Client: The target is an HNH endonuclease from Pseudobutyrivibrio: MSKSIMHQKDGTCYLCMMLKGDYDDHKITEEHHAVFGIANRNLAEHYGLKVYLCPEHHRTGKEAVHRNYKITKYLQEKAQVVFESKYPNESFREIFGKNFKLEDKPPEKKEIPKEPGFRFLEEE

The starting nanobody, numbered sequentially, is: QVQLQESGGGLVQPGGSLRLSCSASGSTDFIIRLGWYRQALGKQRELVANINVIGTTKYIDSVKGRFTISRDNAKNMVYLQMNSLKPEDTAVYFCNAKSLPSPPSTRVADYWGQGTQVTVSS

Predicted structure:
Amino acid sequence: MSKSIMHQKDGTCYLCMMLKGDYDDHKITEEHHAVFGIANRNLAEHYGLKVYLCPEHHRTGKEAVHRNYKITKYLQEKAQVVFESKYPNESFREIFGKNFKLEDKPPEKKEIPKEPGFRFLEEE
Amino acid sequence: QVQLQESGGGLVQPGGSLRLSCSASGSTDFIIRLGWYRQALGKQRELVANINVIGTTKYIDSVKGRFTISRDNAKNMVYLQMNSLKPEDTAVYFCNAKSLPSPPSTRVADYWGQGTQVTVSS
Repeated sequence: MSKSIMHQKDGTCYLCMMLKGDYDDHKITEEHHAVFGIANRNLAEHYGLKVYLCPEHHRTGKEAVHRNYKITKYLQEKAQVVFESKYPNESFREIFGKNFKLEDKPPEKKEIPKEPGFRFLEEE
Repeated sequence: QVQLQESGGGLVQPGGSLRLSCSASGSTDFIIRLGWYRQALGKQRELVANINVIGTTKYIDSVKGRFTISRDNAKNMVYLQMNSLKPEDTAVYFCNAKSLPSPPSTRVADYWGQGTQVTVSS
């Protein structure tokens, strides 16, 4: 089990600190691998790309990483930043297959007319 | 490691508007919160507004509904739009960046700009 290069297991919640300025170090926390994907979980563990989160920020709250894509995006981008600082001779893109440090301009998103909520309905 | 530079201050009449800008440079990838503080003559510096890494904002009560903080990540800029200005808003306004050390700890580093004067008088 590797040590995290993003966050010490010291009783703090990473997202409590980053989002709310709450530095309480007596929280019950769960380990979260910051780069999603089955193949990426073992790589994130190997490189220490993990943080410790309270249940609210891990799973249950409105700003939980598993419920809020802004939080997921933030943590994956941060994981890449820290990785590149610690391992400057390695390619994050080649190892993890993605680049999370793209600008805030997502690929031009086509406005797709949304069908009604039922995909199996025939034309009416 | 983070350099901040404010602009946009000046003299304005009551009811007027100003937009403050703050440019961040240096090690900006580790900034966790950007904000504006102000210090009136003879008073302590006080928070005005801040914005976190996902865009959540906070304001002191005296400026709610009149001031808006925003950020432009592509340009490393933070803005304070100040509307319906009152004489009591007269102060030096300071840009602030809070940065988390690497690796993270319970201590946050504060960086400050030099300040920009806002004067609201008839």

Consultant: All structures and binding outcomes here are computed predictions, not measurements.

Client: Would Ile32Asn + Lys98Glu be a step backward for this binder?

Consultant: No, a large predicted step forward, and the pair enters the baseline. Asn32 in CDR1 rests against target Met18, as isoleucine does. In CDR3, Lys98 has no steady partner, whereas Glu98 hydrogen-bonds to target Tyr23. A carboxylate suits a tyrosine hydroxyl, but neither replacement can be credited alone.

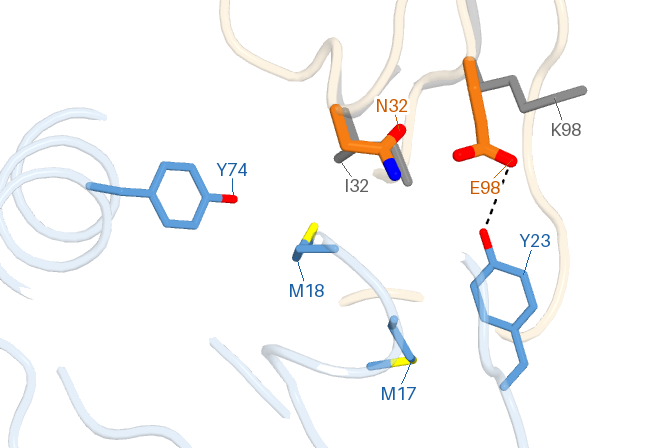
Ile32Asn + Lys98Glu near target Met18 and Tyr23, with old side chains gray, new ones orange and target residues blue. Dashes in these pictures mark polar contacts in a single prediction; the discussion ignores those that don't recur across predictions.

Client: Is complex formation favoured or disfavoured by Ser102Gly + Pro103Ser?

Consultant: Disfavoured, in the prediction. Position 102 loses its faint touch on the target. Pro103 lies against target Ile5, Met6 and His7, while serine instead hydrogen-bonds to the Ile5 backbone. Both replacements may also loosen CDR3.

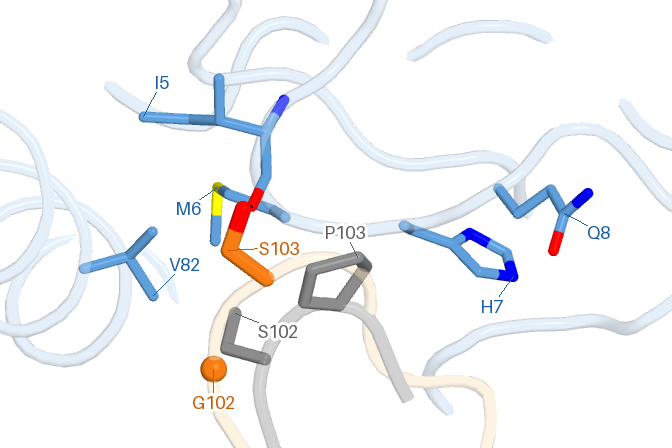
Ser102Gly + Pro103Ser near target Ile5, Met6, His7 and Val82.

Client: Is Arg33Ile + Thr56Ser better, worse or the same as the baseline?

Consultant: Predicted to be worse. Ser56 preserves threonine's hydrogen bond to target Glu63. Ile33 touches target Lys20, but its hydrocarbon side chain cannot reproduce arginine's hydrogen bond to the target Leu19 backbone, a possible cost.

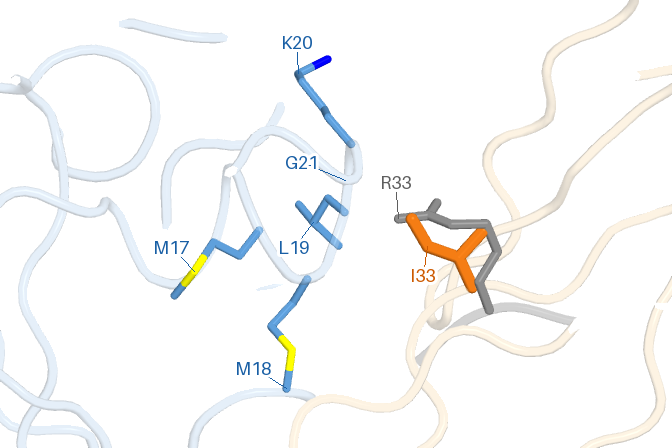
Arg33Ile near target Leu19 and Lys20.

Client: If the baseline acquires Phe30Gln + Ser102Asn, which way would binding move?

Consultant: Probably nowhere; predicted binding stays about flat, so the baseline stands. The pose shifts, binder positions 29 and 30 leave target Val81, and Asn102 settles against target Val82. Losses and gains may cancel.

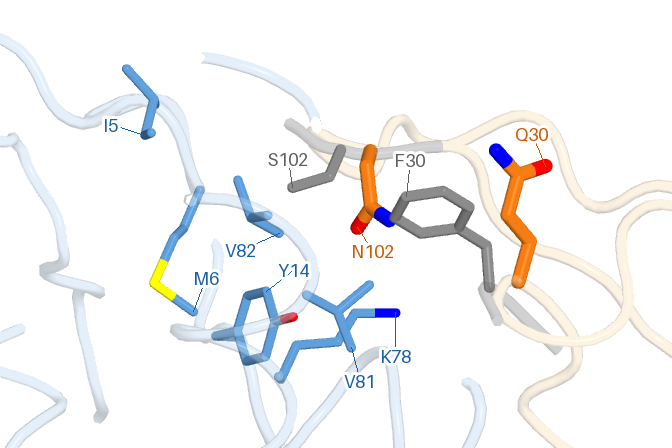
Phe30Gln + Ser102Asn near target Val81 and Val82.

Client: How's binding affected by Thr106Ser?

Consultant: Positively, by prediction, so Ser106 is kept. Threonine has no steady contact, whereas serine hydrogen-bonds to target Asp10 and Thr12 and touches Met17. Dropping the methyl group may let the hydroxyl approach that polar loop. Binder Asn32 and Arg33 also gain hydrogen bonds.

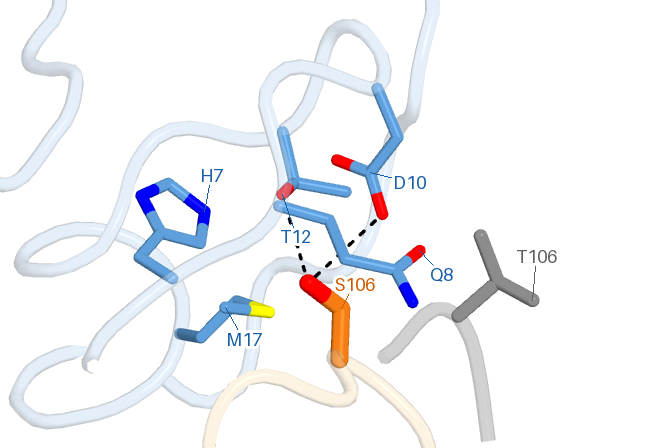
Thr106Ser near target Asp10, Thr12 and Met17, with the old binder overlaid on the new pose.

Client: Where does Val53Pro + Val108Ala stand relative to the baseline?

Consultant: Ahead in predicted binding, and both carry forward. Pro53 retains valine's contact with target Tyr74 and adds Leu19. Ala108 exchanges packing against target Tyr23 for a hydrogen bond through its own backbone. The pose shifts, with binder Ser102 gaining hydrogen bonds and Asn32 losing some, so the benefit is hard to localise.

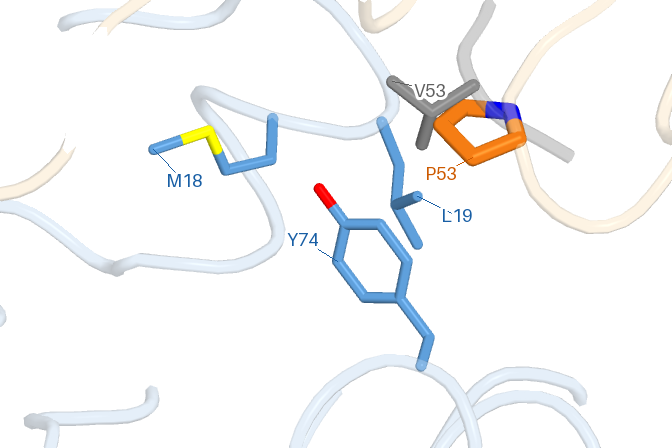
Val53Pro near target Leu19 and Tyr74.

Client: Would Arg33Ile alone be a step backward?

Consultant: Yes, predicted binding worsens. Either side chain touches target Lys20, so local contacts don't explain it. Farther away, binder Ser102 loses its hydrogen bonds to target Tyr14 and the Met6 backbone, suggesting an indirect effect.

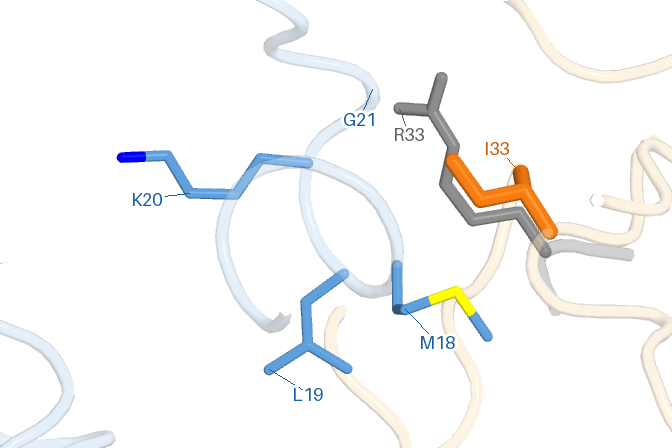
Arg33Ile near target Leu19, Lys20 and Gly21.

Client: Does Ala108Val + Ala109Glu favour or disfavour complex formation?

Consultant: It is predicted to favour it, and both join the baseline. Valine again lies against target Tyr23, and in the shifted pose binder Glu98 hydrogen-bonds to that tyrosine. Engaging both ring and hydroxyl may help. Position 109 has no steady contact either way, though it could contribute indirectly.

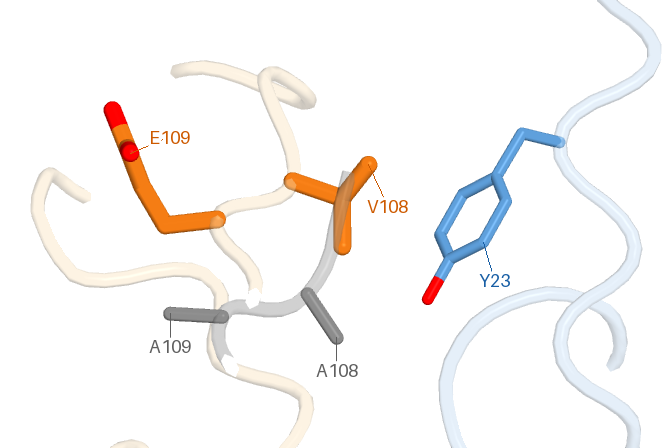
Ala108Val + Ala109Glu with target Tyr23.

Client: Is Arg33Trp + Pro104Tyr better, worse or the same?

Consultant: Far worse, as modelled. Pro104 nestles against target Ile5 through Gln8 and shares a backbone-to-backbone hydrogen bond with Gln8. Tyrosine gives that up for a bond to target Ser85 as the pose shifts. Trp33 still touches target Leu19 and Lys20, but bonds to the backbone of Met18 instead of Lys20. The large rings may not fit the original arrangement.

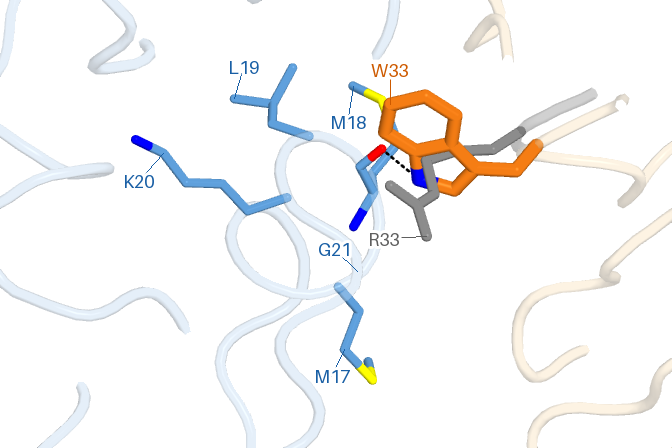
Arg33Trp near target Met18, Leu19 and Lys20.

Client: With Arg33Tyr + Ile54Val, which way would binding move?

Consultant: Sharply downward, the prediction says. Tyr33 keeps the hydrogen bond to the target Lys20 backbone and adds one to Leu19, while Val54 retains isoleucine's partners and adds target Lys70. Binder Thr56 loses its bond to target Glu63, but the contacts hardly explain so large a drop.

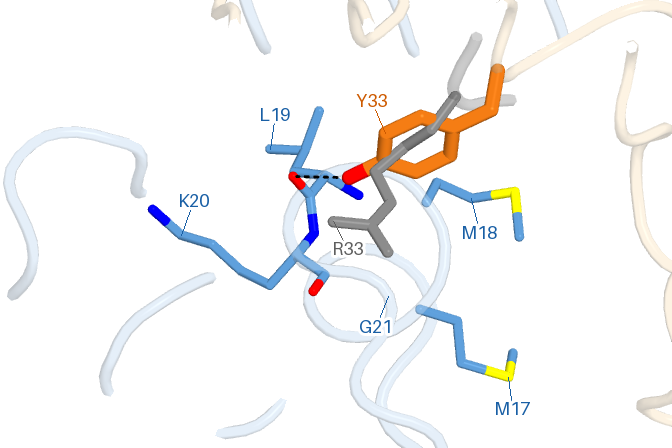
Arg33Tyr near target Leu19, Lys20 and Gly21.

Client: How's binding affected by Asn52His?

Consultant: Very negatively, by prediction. Asn52 in CDR2 touches target Leu19 and hydrogen-bonds to its backbone. Histidine bonds to the target Met18 backbone instead, the pose shifts, and binder Arg33 lets go of target Lys20. The ring is plausibly too bulky here.

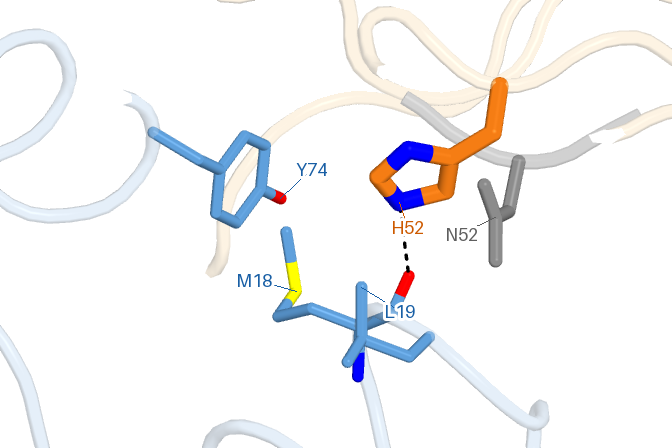
Asn52His near target Met18, Leu19 and Tyr74.

Client: Where does Asn52Ser + Ser106Leu stand against the baseline?

Consultant: About level in predicted binding, so neither is kept. Ser52 still touches target Leu19 but lacks the backbone bond. In a shifted pose, Leu106 trades serine's bonds to target Asp10 and Thr12 for contact with Ile5, Met6 and Gln8. Nonpolar packing may offset the lost hydrogen bonds.

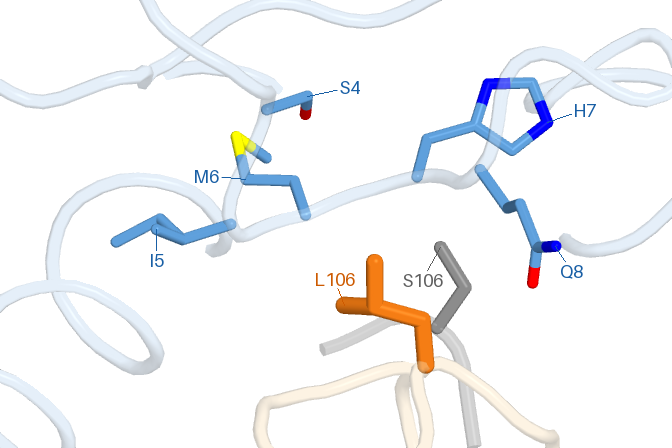
Ser106Leu near target Ile5, Met6 and Gln8, with the old binder overlaid on the new pose.

Client: Would Asp29Tyr + Thr56Lys be a step backward?

Consultant: Yes, modelled binding weakens. Tyr29 adds contact with target Ser85, and Lys56 turns the hydrogen bond to target Glu63 into a salt bridge. However, the pose shifts and binder Arg33 and Asn52 lose their bonds to the target backbone, which may outweigh those gains.

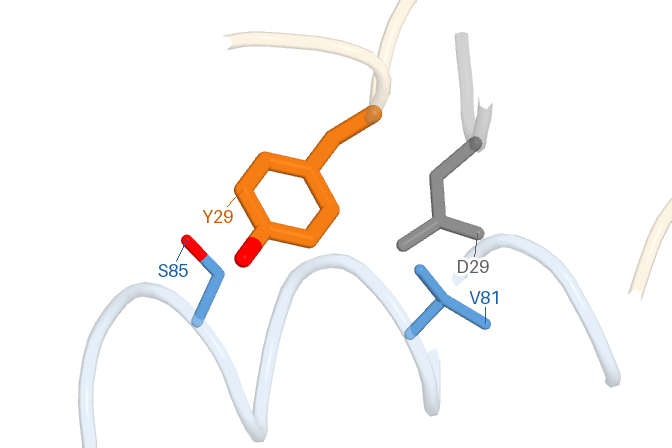
Asp29Tyr near target Val81 and Ser85.

Client: Is complex formation favoured or disfavoured by Val108Glu?

Consultant: Strongly disfavoured, as computed. Glu108 still touches target Tyr23 and adds a hydrogen bond to it, but binder Glu98 loses its own. The two carboxylates may repel each other and compete for one hydroxyl.

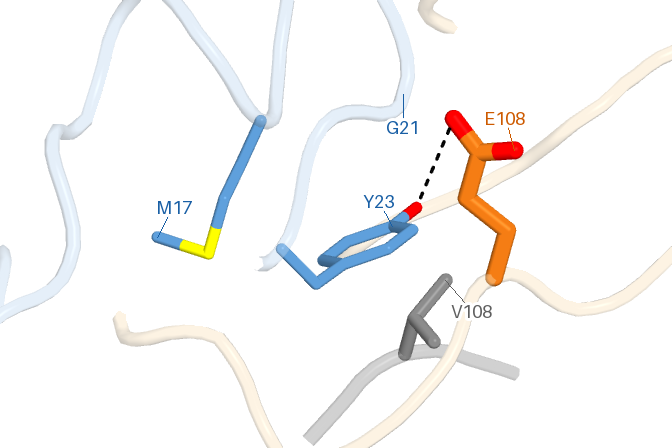
Val108Glu near target Met17, Gly21 and Tyr23.

Client: Is Pro104Leu better, worse or the same as the baseline?

Consultant: Predicted to be far worse. Leucine holds none of proline's contacts along target Ile5 to Gln8, and binder Ser106 loses its bond to target Asp10. Since leucine is also nonpolar, proline's compact ring and constrained backbone probably matter more than hydrophobicity.

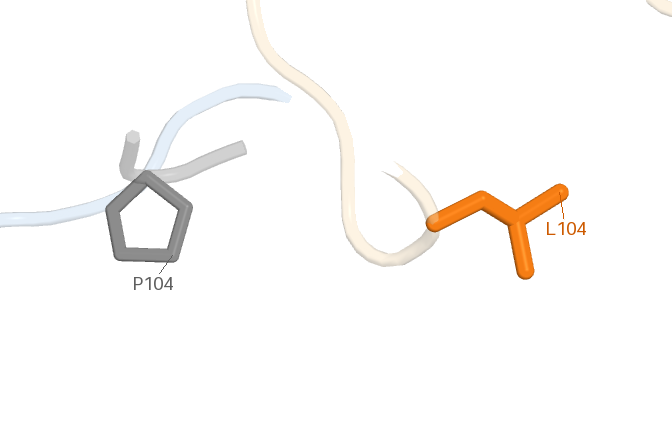
Pro104Leu, with the old binder overlaid on the new pose and no target residue near enough to draw.

Client: If the baseline acquires Phe30Leu + Arg33Pro, where would binding go?

Consultant: Downward is the prediction. Leu30 keeps contact with target Val81 and adds Ser85, but Pro33 loses arginine's hold on target Leu19 and Lys20, and the pose shifts. Proline's short reach and lack of a hydrogen-bond donor may contribute.

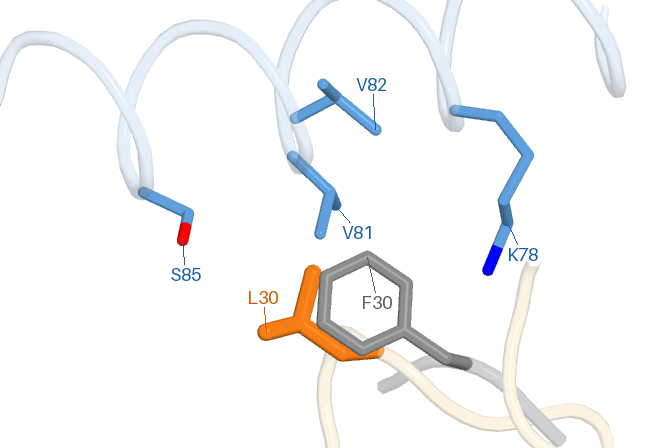
Phe30Leu near target Val81 and Ser85.

Client: Which design is best overall?

Consultant: The one carrying Ile32Asn + Val53Pro + Lys98Glu + Thr106Ser + Ala109Glu, with position 108 back at valine. It is predicted to bind far better than the start, with a confidently modelled interface: QVQLQESGGGLVQPGGSLRLSCSASGSTDFINRLGWYRQALGKQRELVANINPIGTTKYIDSVKGRFTISRDNAKNMVYLQMNSLKPEDTAVYFCNAESLPSPPSSRVEDYWGQGTQVTVSS

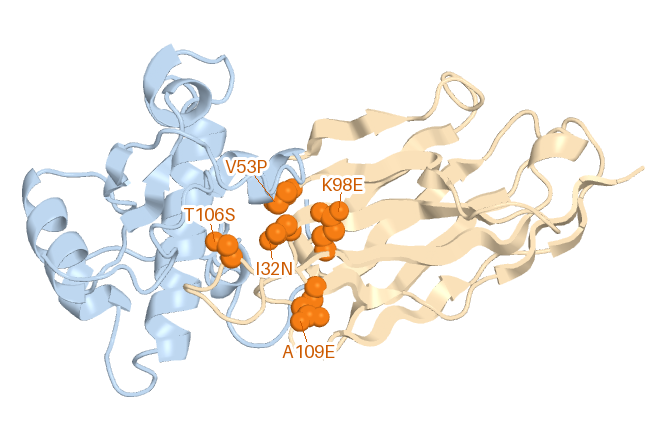
The final complex, with the target pale blue, the binder pale orange and side chains that differ from the start as orange spheres.

Client: What does this target want from a binder?

Consultant: In CDR3, the predictions favour prolines at 103 and especially 104, against the target's Ile5 to Gln8 loop. They prefer serine over threonine at 106, reaching target Asp10 and Thr12, and pair acidic Glu98 with nonpolar Val108 at target Tyr23.

At target Leu19 and Lys20, where a helix ends, they favour compact, polar Asn52 and long Arg33, both bonding to the backbone. Around these, binder Asn32 and Leu100 cover target Met18, nonpolar Pro53 and Ile54 meet target Tyr74, and Thr56 bonds to target Glu63.

They argue against replacing Pro104, putting histidine at 52 or adding an acid at 108. Every variant lacking Arg33 also falls behind, though only isoleucine is tried alone. An added hydrogen bond or salt bridge is no assurance of better predicted binding when existing ones are lost.